Mutating an antibody Fv against a Hyphomicrobiales cold-shock protein

The site on this cold-shock protein from Hyphomicrobiales poses a mixed chemical problem. Its strands expose valine, isoleucine and aromatic side chains, with lysines, arginines and aspartates close around them. A binder has to cover the nonpolar surface while leaving each nearby charge either a partner or access to water.

Target sequence: MCKGTVKHYDGRKGVGIVIPDNGGKDLIIDIKALDRAGLGSPAIGQTLEFDVETDRHGREFAVSLRLT

Starting Fv: VH: EVKLEESGGGLVQPGGSMKLSCAASGFTFSVASMDWVRQSPEKGLEWVAEIMSKTFNYAIHYAESVKGRFTVSRDDSKSSVYLQMNSLRAEDTGIYYCSGLVNFYWGQGTLVTVSA VL: QVVLTQSPGIMSASPGEKVTITCSASSSLSEIYWFQQKPGTSPKLWIYSTSYLESGVPARFRGSGSGTSYSLTISRMEAEDAATYYCQQTDQVPDTFGGGTKLEIK

Co-folded model of the target and the binder:
């Protein structure tokens, strides 16, 4: 369970950046993750909870997005 | 650390062709929209093309000045984006930057010189 | 396409002076981006979504505006702020940049 703050989200390109509270590197969120969570476009500064998944190439994603 | 590295620039005659490459690392390339932006003294920064992520079926847009002559493509398995440039003109001369995630990330650029 | 007009094209400022650079759009936008570029380097994102400072940008910088009128302000000019600044819109295809403002230190 991780928390972070929305840095930016571009609705036309369907992608955004979240700053993790733990000081780790920025994570990408995309429109698919928002749709799966039933969320609309997040605002800059909005706090989210999420899990981190790793793909087969070692890249990390924010998944299971939830409002706090 | 995010890294974008352009390559493939050089000198080419008018009417010639050239292919630029951009290798990306440090972020999730497959969900990011990628852009080519060029810069010249006469026109400053000029957006050239975008290729969107798989979520948007890799939708492509071009600046009117390059439409029909340039082709952008991407290979998500190699985290790379490409720009095929055909029928090159003197006004295409400039530094070509690869840029991603709504221009949050920029490479150092590769110089393309189109000269007779 | 949306035309972004930056003003002034070039200016000088002494250390400690307040600097204001403007970006006017030919149609209403939801937000604008600002980039800083120094000679021999690529542009760097400086201000995003009109008013948010990118990481590492000094607090003396401010972005503001809405609709068709936007500005970048430096409360007190420093020598390291000498650079060319570009505004950009991505609301409408094609994406467009302003013509740039070259800011020099006196």
């Amino acid at each position: 369970m991780c928390k972070g703050t929305v840095k930016h989200y571009d609705g036309r390109k369907g992608v955004g950046i979240v700053i993790p509270d733990n000081g780790g590197k920025d994570l990408i969120i995309d429109i698919k993750a928002l749709d799966r969570a039933g969320l609309g476009s997040p605002a800059i500064g909005q706090t989210l909870e999420f899990d981190v998944e790793t793909d087969r190439h070692g890249r990390e994603f924010a998944v299971s997005l939830r409002l706090t | 650390e995010v890294k974008l590295e352009e390559s493939g620039g050089g000198l080419v005659q008018p009417g010639g062709s050239m292919k630029l490459s951009c290798a990306a690392s440090g972020f999730t390339f497959s969900v990011a929209s990628m852009d080519w932006v060029r810069q010249s003294p006469e026109k400053g920064l000029e957006w050239v093309a975008e290729i969107m992520s798989k979520t948007f079926n890799y939708a492509i847009h071009y600046a009117e000045s390059v439409k029909g002559r340039f082709t952008v493509s991407r290979d998500d398995s190699k985290s790379s984006v490409y720009l095929q440039m055909n029928s090159l003109r003197a006004e295409d001369t400039g530094i070509y930057y690869c840029s991603g995630l709504v221009n949050f990330y920029w490479g150092q650029g590769t110089l393309v010189t189109v000269s007779a | 396409q949306v035309v972004l007009t930056q003003s002034p094209g070039i200016m000088s400022a002494s250390p400690g002076e307040k600097v204001t650079i403007t970006c006017s759009a030919s149609s209403s936008l939801s937000e604008i981006y600002w980039f800083q570029q120094k000679p021999g380097t690529s542009p760097k994102l400086w201000i995003y979504s009109t008013s948010y400072l990118e990481s590492g940008v000094p607090a003396r910088f401010r972005g503001s505006g809405s609709g068709t009128s936007y500005s970048l302000t430096i409360s007190r000019m420093e020598a390291e702020d000498a650079a060319t600044y570009y505004c950009q819109q991505t609301d409408q295809v094609p994406d467009t940049f302003g013509g740039g403002t070259k800011l020099e230190i006196k």

Residues are numbered sequentially along each chain, not by an antibody scheme. Every structure and outcome here is computed, and none comes from a measurement. Each mutant is made from, and compared with, the best design so far, called the template.

1. Heavy-chain V31I leaves predicted binding essentially unchanged. In CDR-H1, the valine rests against target I28 and D30, and the isoleucine meets the same residues. The extra carbon finds no new partner, which may be why it makes so little difference. The template keeps valine.

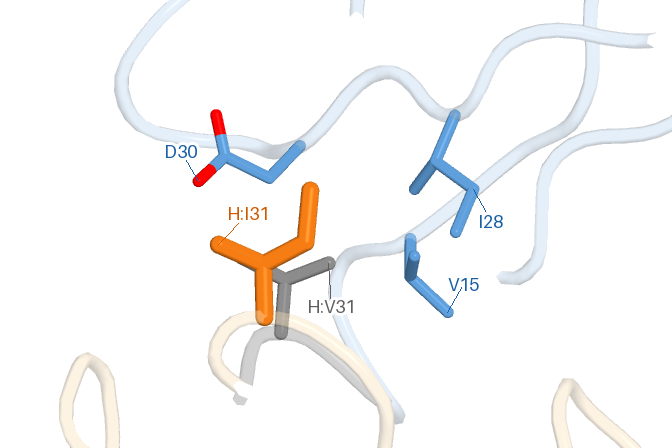
Heavy-chain V31I beside target V15, I28 and D30, with the old side chain in gray, the new one in orange and target residues in blue. These views use one predicted model apiece and draw its polar contacts as dashes; a bond that most other predictions lack is treated as absent in the text.

2. With light-chain Y33N/V93Y, computed binding goes down. In the template, Y33 of CDR-L1 hydrogen-bonds to target H8, while V93 of CDR-L3 only grazes target R12. The mutant has no reliable bound structure. Asparagine may be too short to reach the histidine, or tyrosine too bulky beside the arginine, but the two effects cannot be separated.

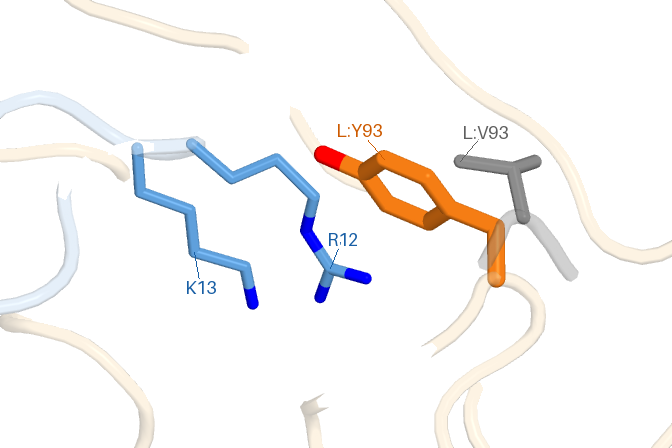
Light-chain V93Y with target R12 and K13.

3. Heavy-chain F104M/light-chain Y52F is predicted to bind more weakly. F104 in CDR-H3 lies against target K7, H8 and I17, and Y52 in CDR-L2 against target I44. One mutation trades a flat ring for a flexible chain and the other removes a hydroxyl. The new contacts are uncertain, and neither change can be blamed alone.

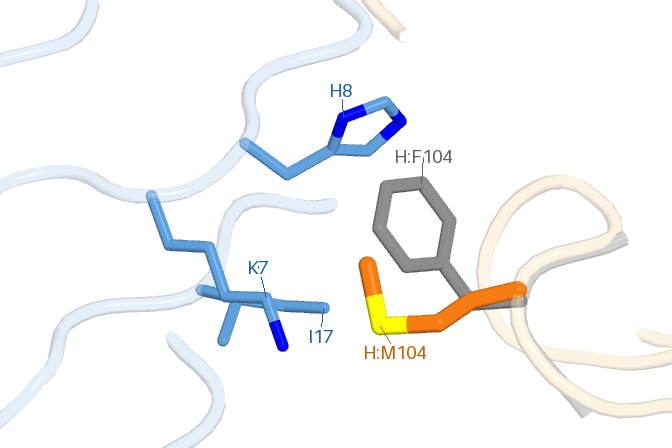
Heavy-chain F104M with target K7, H8 and I17.

4. Heavy-chain F104L is predicted to impair binding. Leucine is still hydrophobic, but it cannot be placed with confidence where the phenylalanine meets target K7, H8 and I17. Nonpolar character alone seems insufficient: a flat ring may fit among the lysine chain, histidine and isoleucine better than a branched group does.

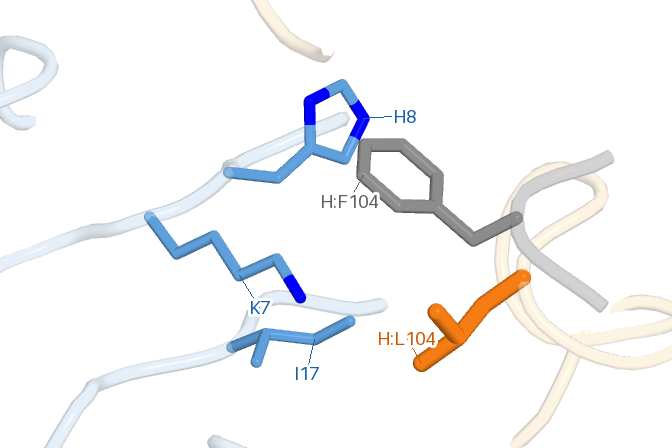
Heavy-chain F104L beside target K7, H8 and I17.

5. For heavy-chain F104W, predicted binding is weaker. Tryptophan still offers an aromatic face to target K7, H8 and I17, yet no dependable arrangement of the complex emerges. Together with the leucine result, this suggests that the spot selects for the size and shape of a phenyl ring.

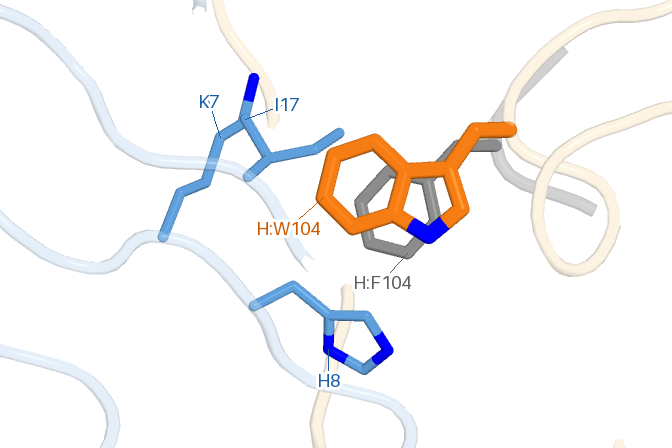
Heavy-chain F104W and target K7, H8 and I17.

6. Light-chain Y48E reduces predicted binding. This framework tyrosine leans on target K7 and H8. A glutamate could in principle pair with the lysine, but the mutant's geometry is too uncertain to show it. Light-chain E54 already forms that salt bridge in the template, so a second acid may offer little in return for the lost ring.

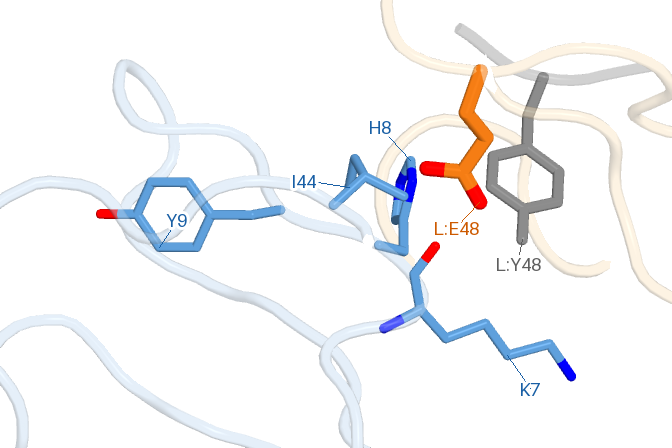
Light-chain Y48E with target K7, H8, Y9 and I44.

7. With heavy-chain A32V, computed binding goes up. The CDR-H1 alanine has no consistent contact with the target, whereas valine just reaches target V15 and I28. Elsewhere, heavy-chain T28 leaves target F61, and light-chain T90 loses its backbone hydrogen bond to target R12. Valine may fill space by the hydrophobic patch or settle the loop, though such light contacts do not fully explain the gain. This mutant becomes the template.

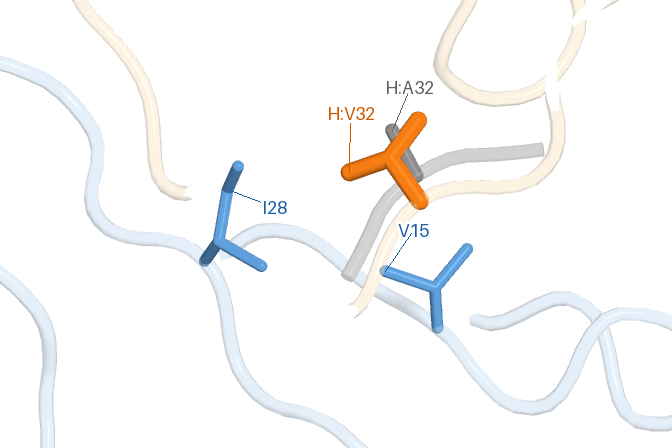
Heavy-chain A32V with target V15 and I28.

8. Predicted binding is reduced for heavy-chain V31L/M52R. In CDR-H1, V31 now touches only target D30, and leucine adds target I28 and F61. In CDR-H2, the methionine's packing against target K13 gives way to a hydrogen bond from arginine to the backbone of target R12. Heavy-chain T28 and S33 gain hydrogen bonds to target D55 and the target K13 backbone, respectively, but heavy-chain V102 and light-chain Y48 both lose target H8. That loss, or a positive charge placed beside two basic residues, may outweigh the additions. Neither mutation is kept.

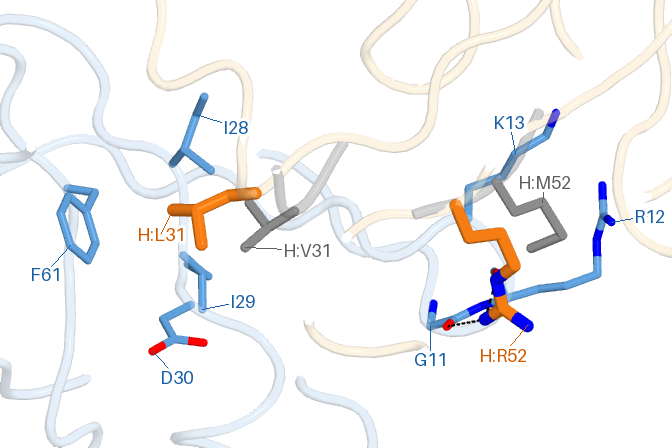
Heavy-chain V31L/M52R with target residues including R12, K13, I28, D30 and F61.

9. Heavy-chain F104Y is predicted to bind far more weakly. The only addition is a hydroxyl on the ring that contacts target K7, H8 and I17, yet the complex no longer has a well-defined arrangement. The hydroxyl may crowd its neighbors, or shed water without finding a hydrogen-bond partner.

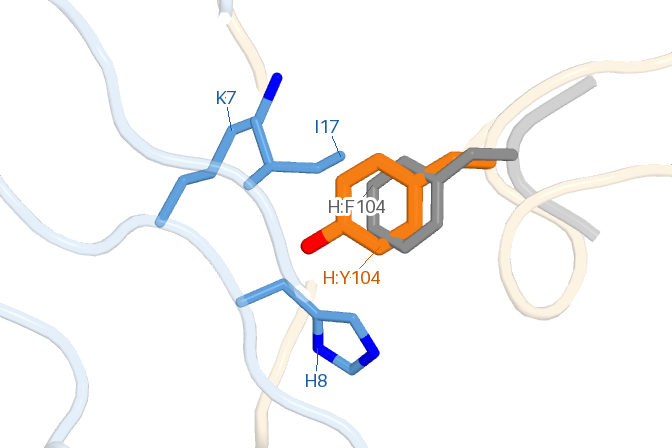
Heavy-chain F104Y with target K7, H8 and I17.

10. Computed binding goes down sharply with light-chain T90M/V93M. Both CDR-L3 residues are marginal contacts in the template, T90 brushing target D10 and R12, and V93 only the arginine. Where the methionines would sit is unclear. Long nonpolar chains may suit this charged edge poorly or disturb the loop, and either could be responsible.

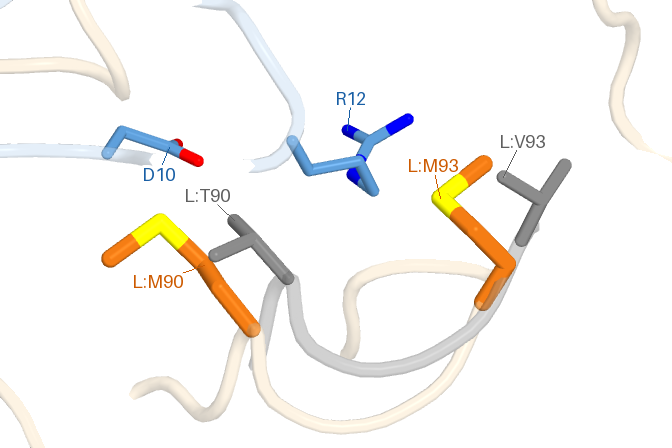
Light-chain T90M/V93M with target D10 and R12.

11. Heavy-chain F27D makes predicted binding weaker. The CDR-H1 phenylalanine covers target I28; the aspartate instead forms a salt bridge with target K25, and heavy-chain V31 loses its contact with target D30. An ion pair at a protein surface competes with water, and this one apparently does not repay the lost hydrophobic packing.

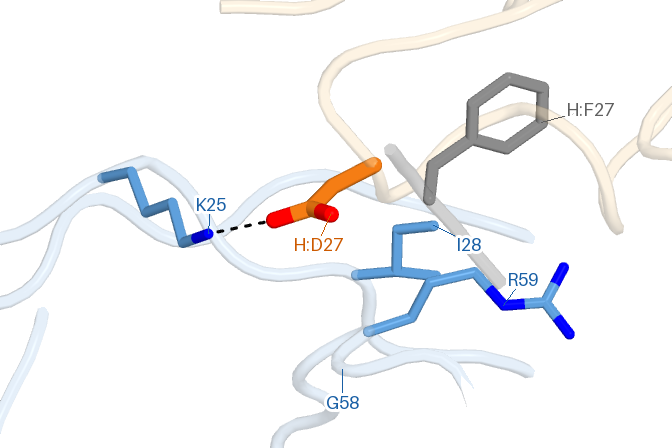
Heavy-chain F27D with target K25, I28, G58 and R59.

12. Heavy-chain F27V is predicted to impair binding severely. Valine is nonpolar but much shorter than the ring that reaches target I28, and the mutant yields no trustworthy bound structure. Reach probably matters here. Valine may fare worse than aspartate because it gives up the ring without a salt bridge as partial compensation.

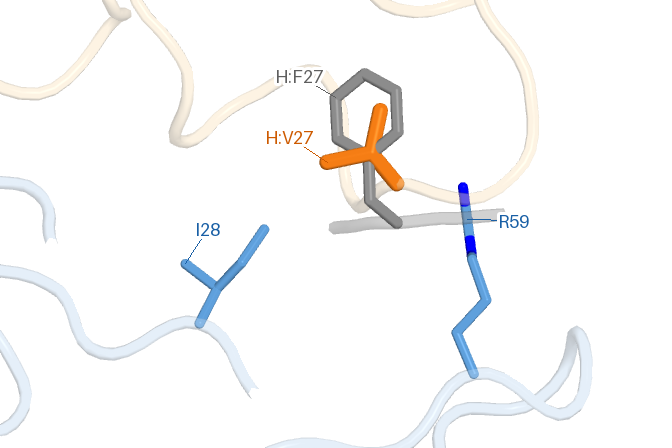
Heavy-chain F27V with target I28 and R59.

13. Light-chain Y33W is predicted to bind more tightly. The CDR-L1 tyrosine both hydrogen-bonds to target H8 and lies against it, while tryptophan keeps only the packing. The salt bridge from light-chain D95 to target R12 also disappears. A broader aromatic surface against the histidine plausibly outweighs these polar losses. The mutation joins heavy-chain A32V in the template.

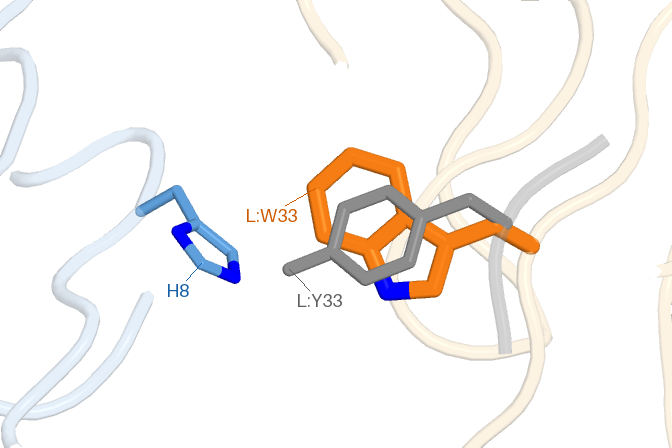
Light-chain Y33W beside target H8.

14. With light-chain Y48D, predicted binding is greatly reduced. The framework tyrosine rests on target K7 in this template, and the aspartate's position cannot be established. As with glutamate, an acid fails to replace the ring, which suggests that this position serves by covering the lysine's hydrocarbon chain.

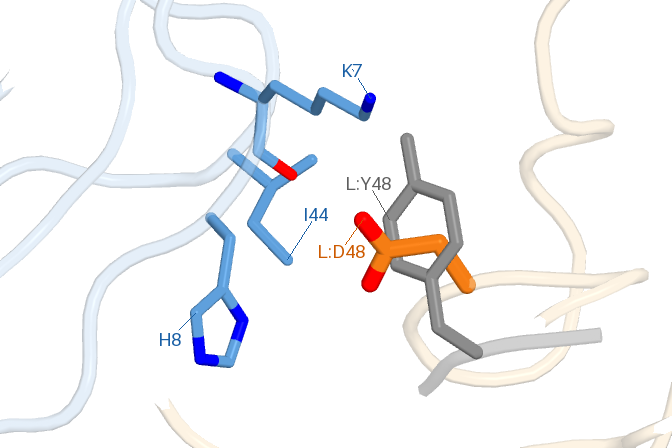
Light-chain Y48D with target K7, H8 and I44.

15. Predicted binding is improved by heavy-chain T28V/S33A. In CDR-H1, T28 only skims target I28 and R59, whereas the similarly shaped valine sits against target F61. Alanine keeps the serine's contact with target K13, although heavy-chain E50 loses its salt bridge to that lysine. Each mutation removes a hydroxyl, which may make the loop cheaper to bury. Neither is tested alone, and both are carried into the template.

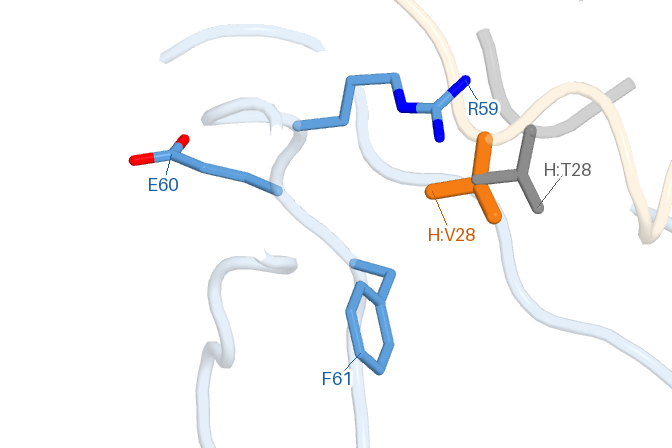
Heavy-chain T28V with target R59, E60 and F61.

16. For light-chain V93E, computed binding goes down. The CDR-L3 valine hardly meets target R12, while glutamate lies along it and forms a salt bridge. Heavy-chain E50 also regains its bridge to target K13. These contacts do not explain the result; the cost of stripping water from the charges is one possibility. Valine stays.

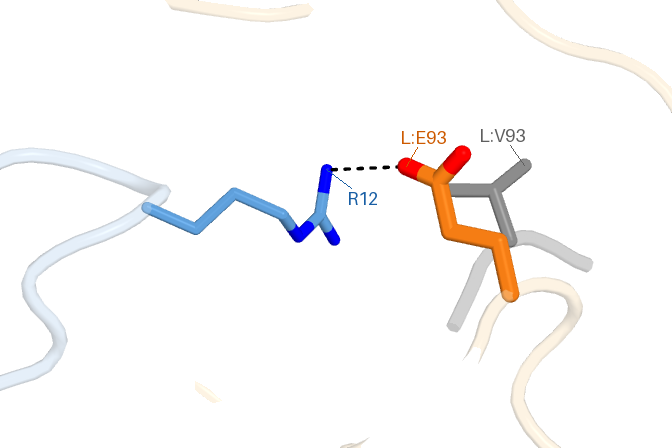
Light-chain V93E beside target R12.

17. Predicted binding is about the same with light-chain T90S. The CDR-L3 threonine makes only a glancing contact with target R12, and serine makes no lasting one, while light-chain Y48 regains its packing against target H8. The threonine's methyl group seems to matter little, and the template is left as it is.

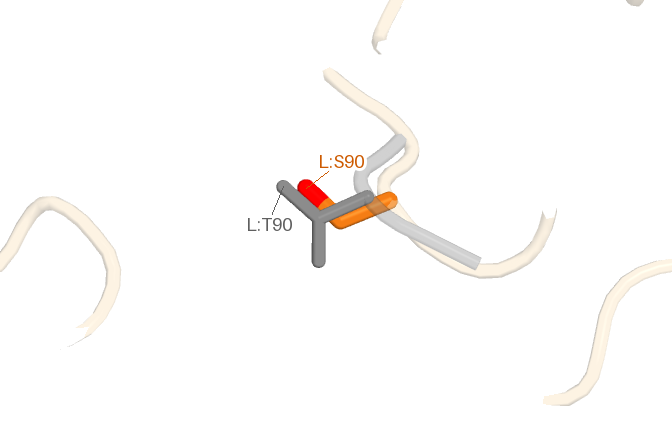
Light-chain T90S, with no target residue near enough to be drawn.

18. Heavy-chain F104Y, made on the current template, is predicted to bind more weakly. This time the tyrosine has a defined position and meets target K7, H8 and I17, as phenylalanine does. Salt bridges return between heavy-chain E50 and target K13 and between light-chain D95 and target R12, but light-chain S49 loses its hydrogen bond to target H8. The hydroxyl may disturb the fit around the histidine. The penalty is smaller than in mutant 9, and phenylalanine is retained.

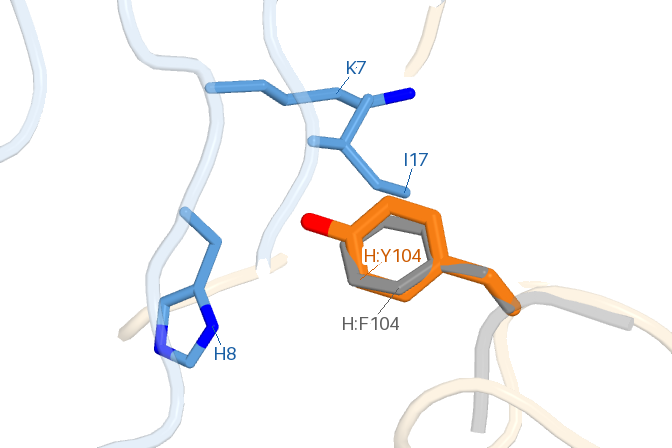
Heavy-chain F104Y beside target K7, H8 and I17.

The best design is mutant 15, which carries heavy-chain T28V/A32V/S33A and light-chain Y33W. Its predicted binding is far stronger than that of the starting Fv, and its interface is modelled with moderate confidence.

Final Fv: VH: EVKLEESGGGLVQPGGSMKLSCAASGFVFSVVAMDWVRQSPEKGLEWVAEIMSKTFNYAIHYAESVKGRFTVSRDDSKSSVYLQMNSLRAEDTGIYYCSGLVNFYWGQGTLVTVSA VL: QVVLTQSPGIMSASPGEKVTITCSASSSLSEIWWFQQKPGTSPKLWIYSTSYLESGVPARFRGSGSGTSYSLTISRMEAEDAATYYCQQTDQVPDTFGGGTKLEIK

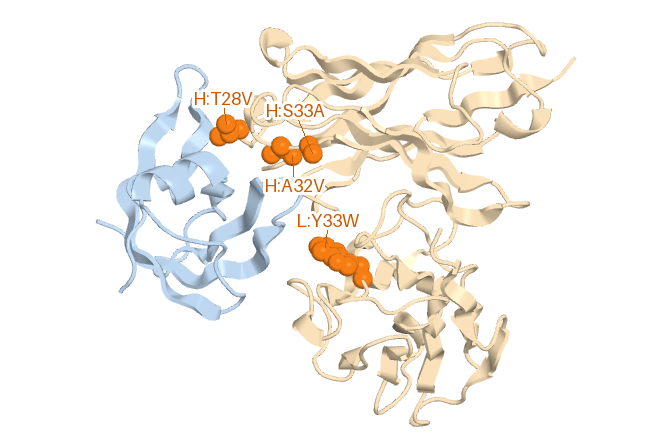
The whole final complex, with the target in pale blue, the binder in pale orange and the side chains that differ from the start as orange spheres.

The predictions favor closely fitted aromatic rings around target K7, H8 and I17: phenylalanine at heavy-chain 104, tryptophan at light-chain 33 and tyrosine at light-chain 48. Over target V15, I28 and F61 they favor a nonpolar heavy-chain surface, with the ring of F27 and a valine at 32 alongside the unmutated L101. Heavy-chain V28 and A33 are supported as a pair.

Polar contacts border this packing. Heavy-chain D35 and E50 pair with target K13 and R12, respectively, light-chain E54 pairs with target K7, and light-chain S49 hydrogen-bonds to target H8. None of these binder residues is mutated, so their individual worth is unknown.

The predictions argue against replacing heavy-chain F104, even with another aromatic, against shortening heavy-chain F27, and against an acid at light-chain 48. Mutants with larger side chains at light-chain 90 or 93 also lose predicted binding, although only V93E is tested alone. Despite the site's many basic residues, no added acid helps, even when it forms a salt bridge. Computed binding responds best to well-fitted aromatic and small nonpolar side chains over the target's exposed strands.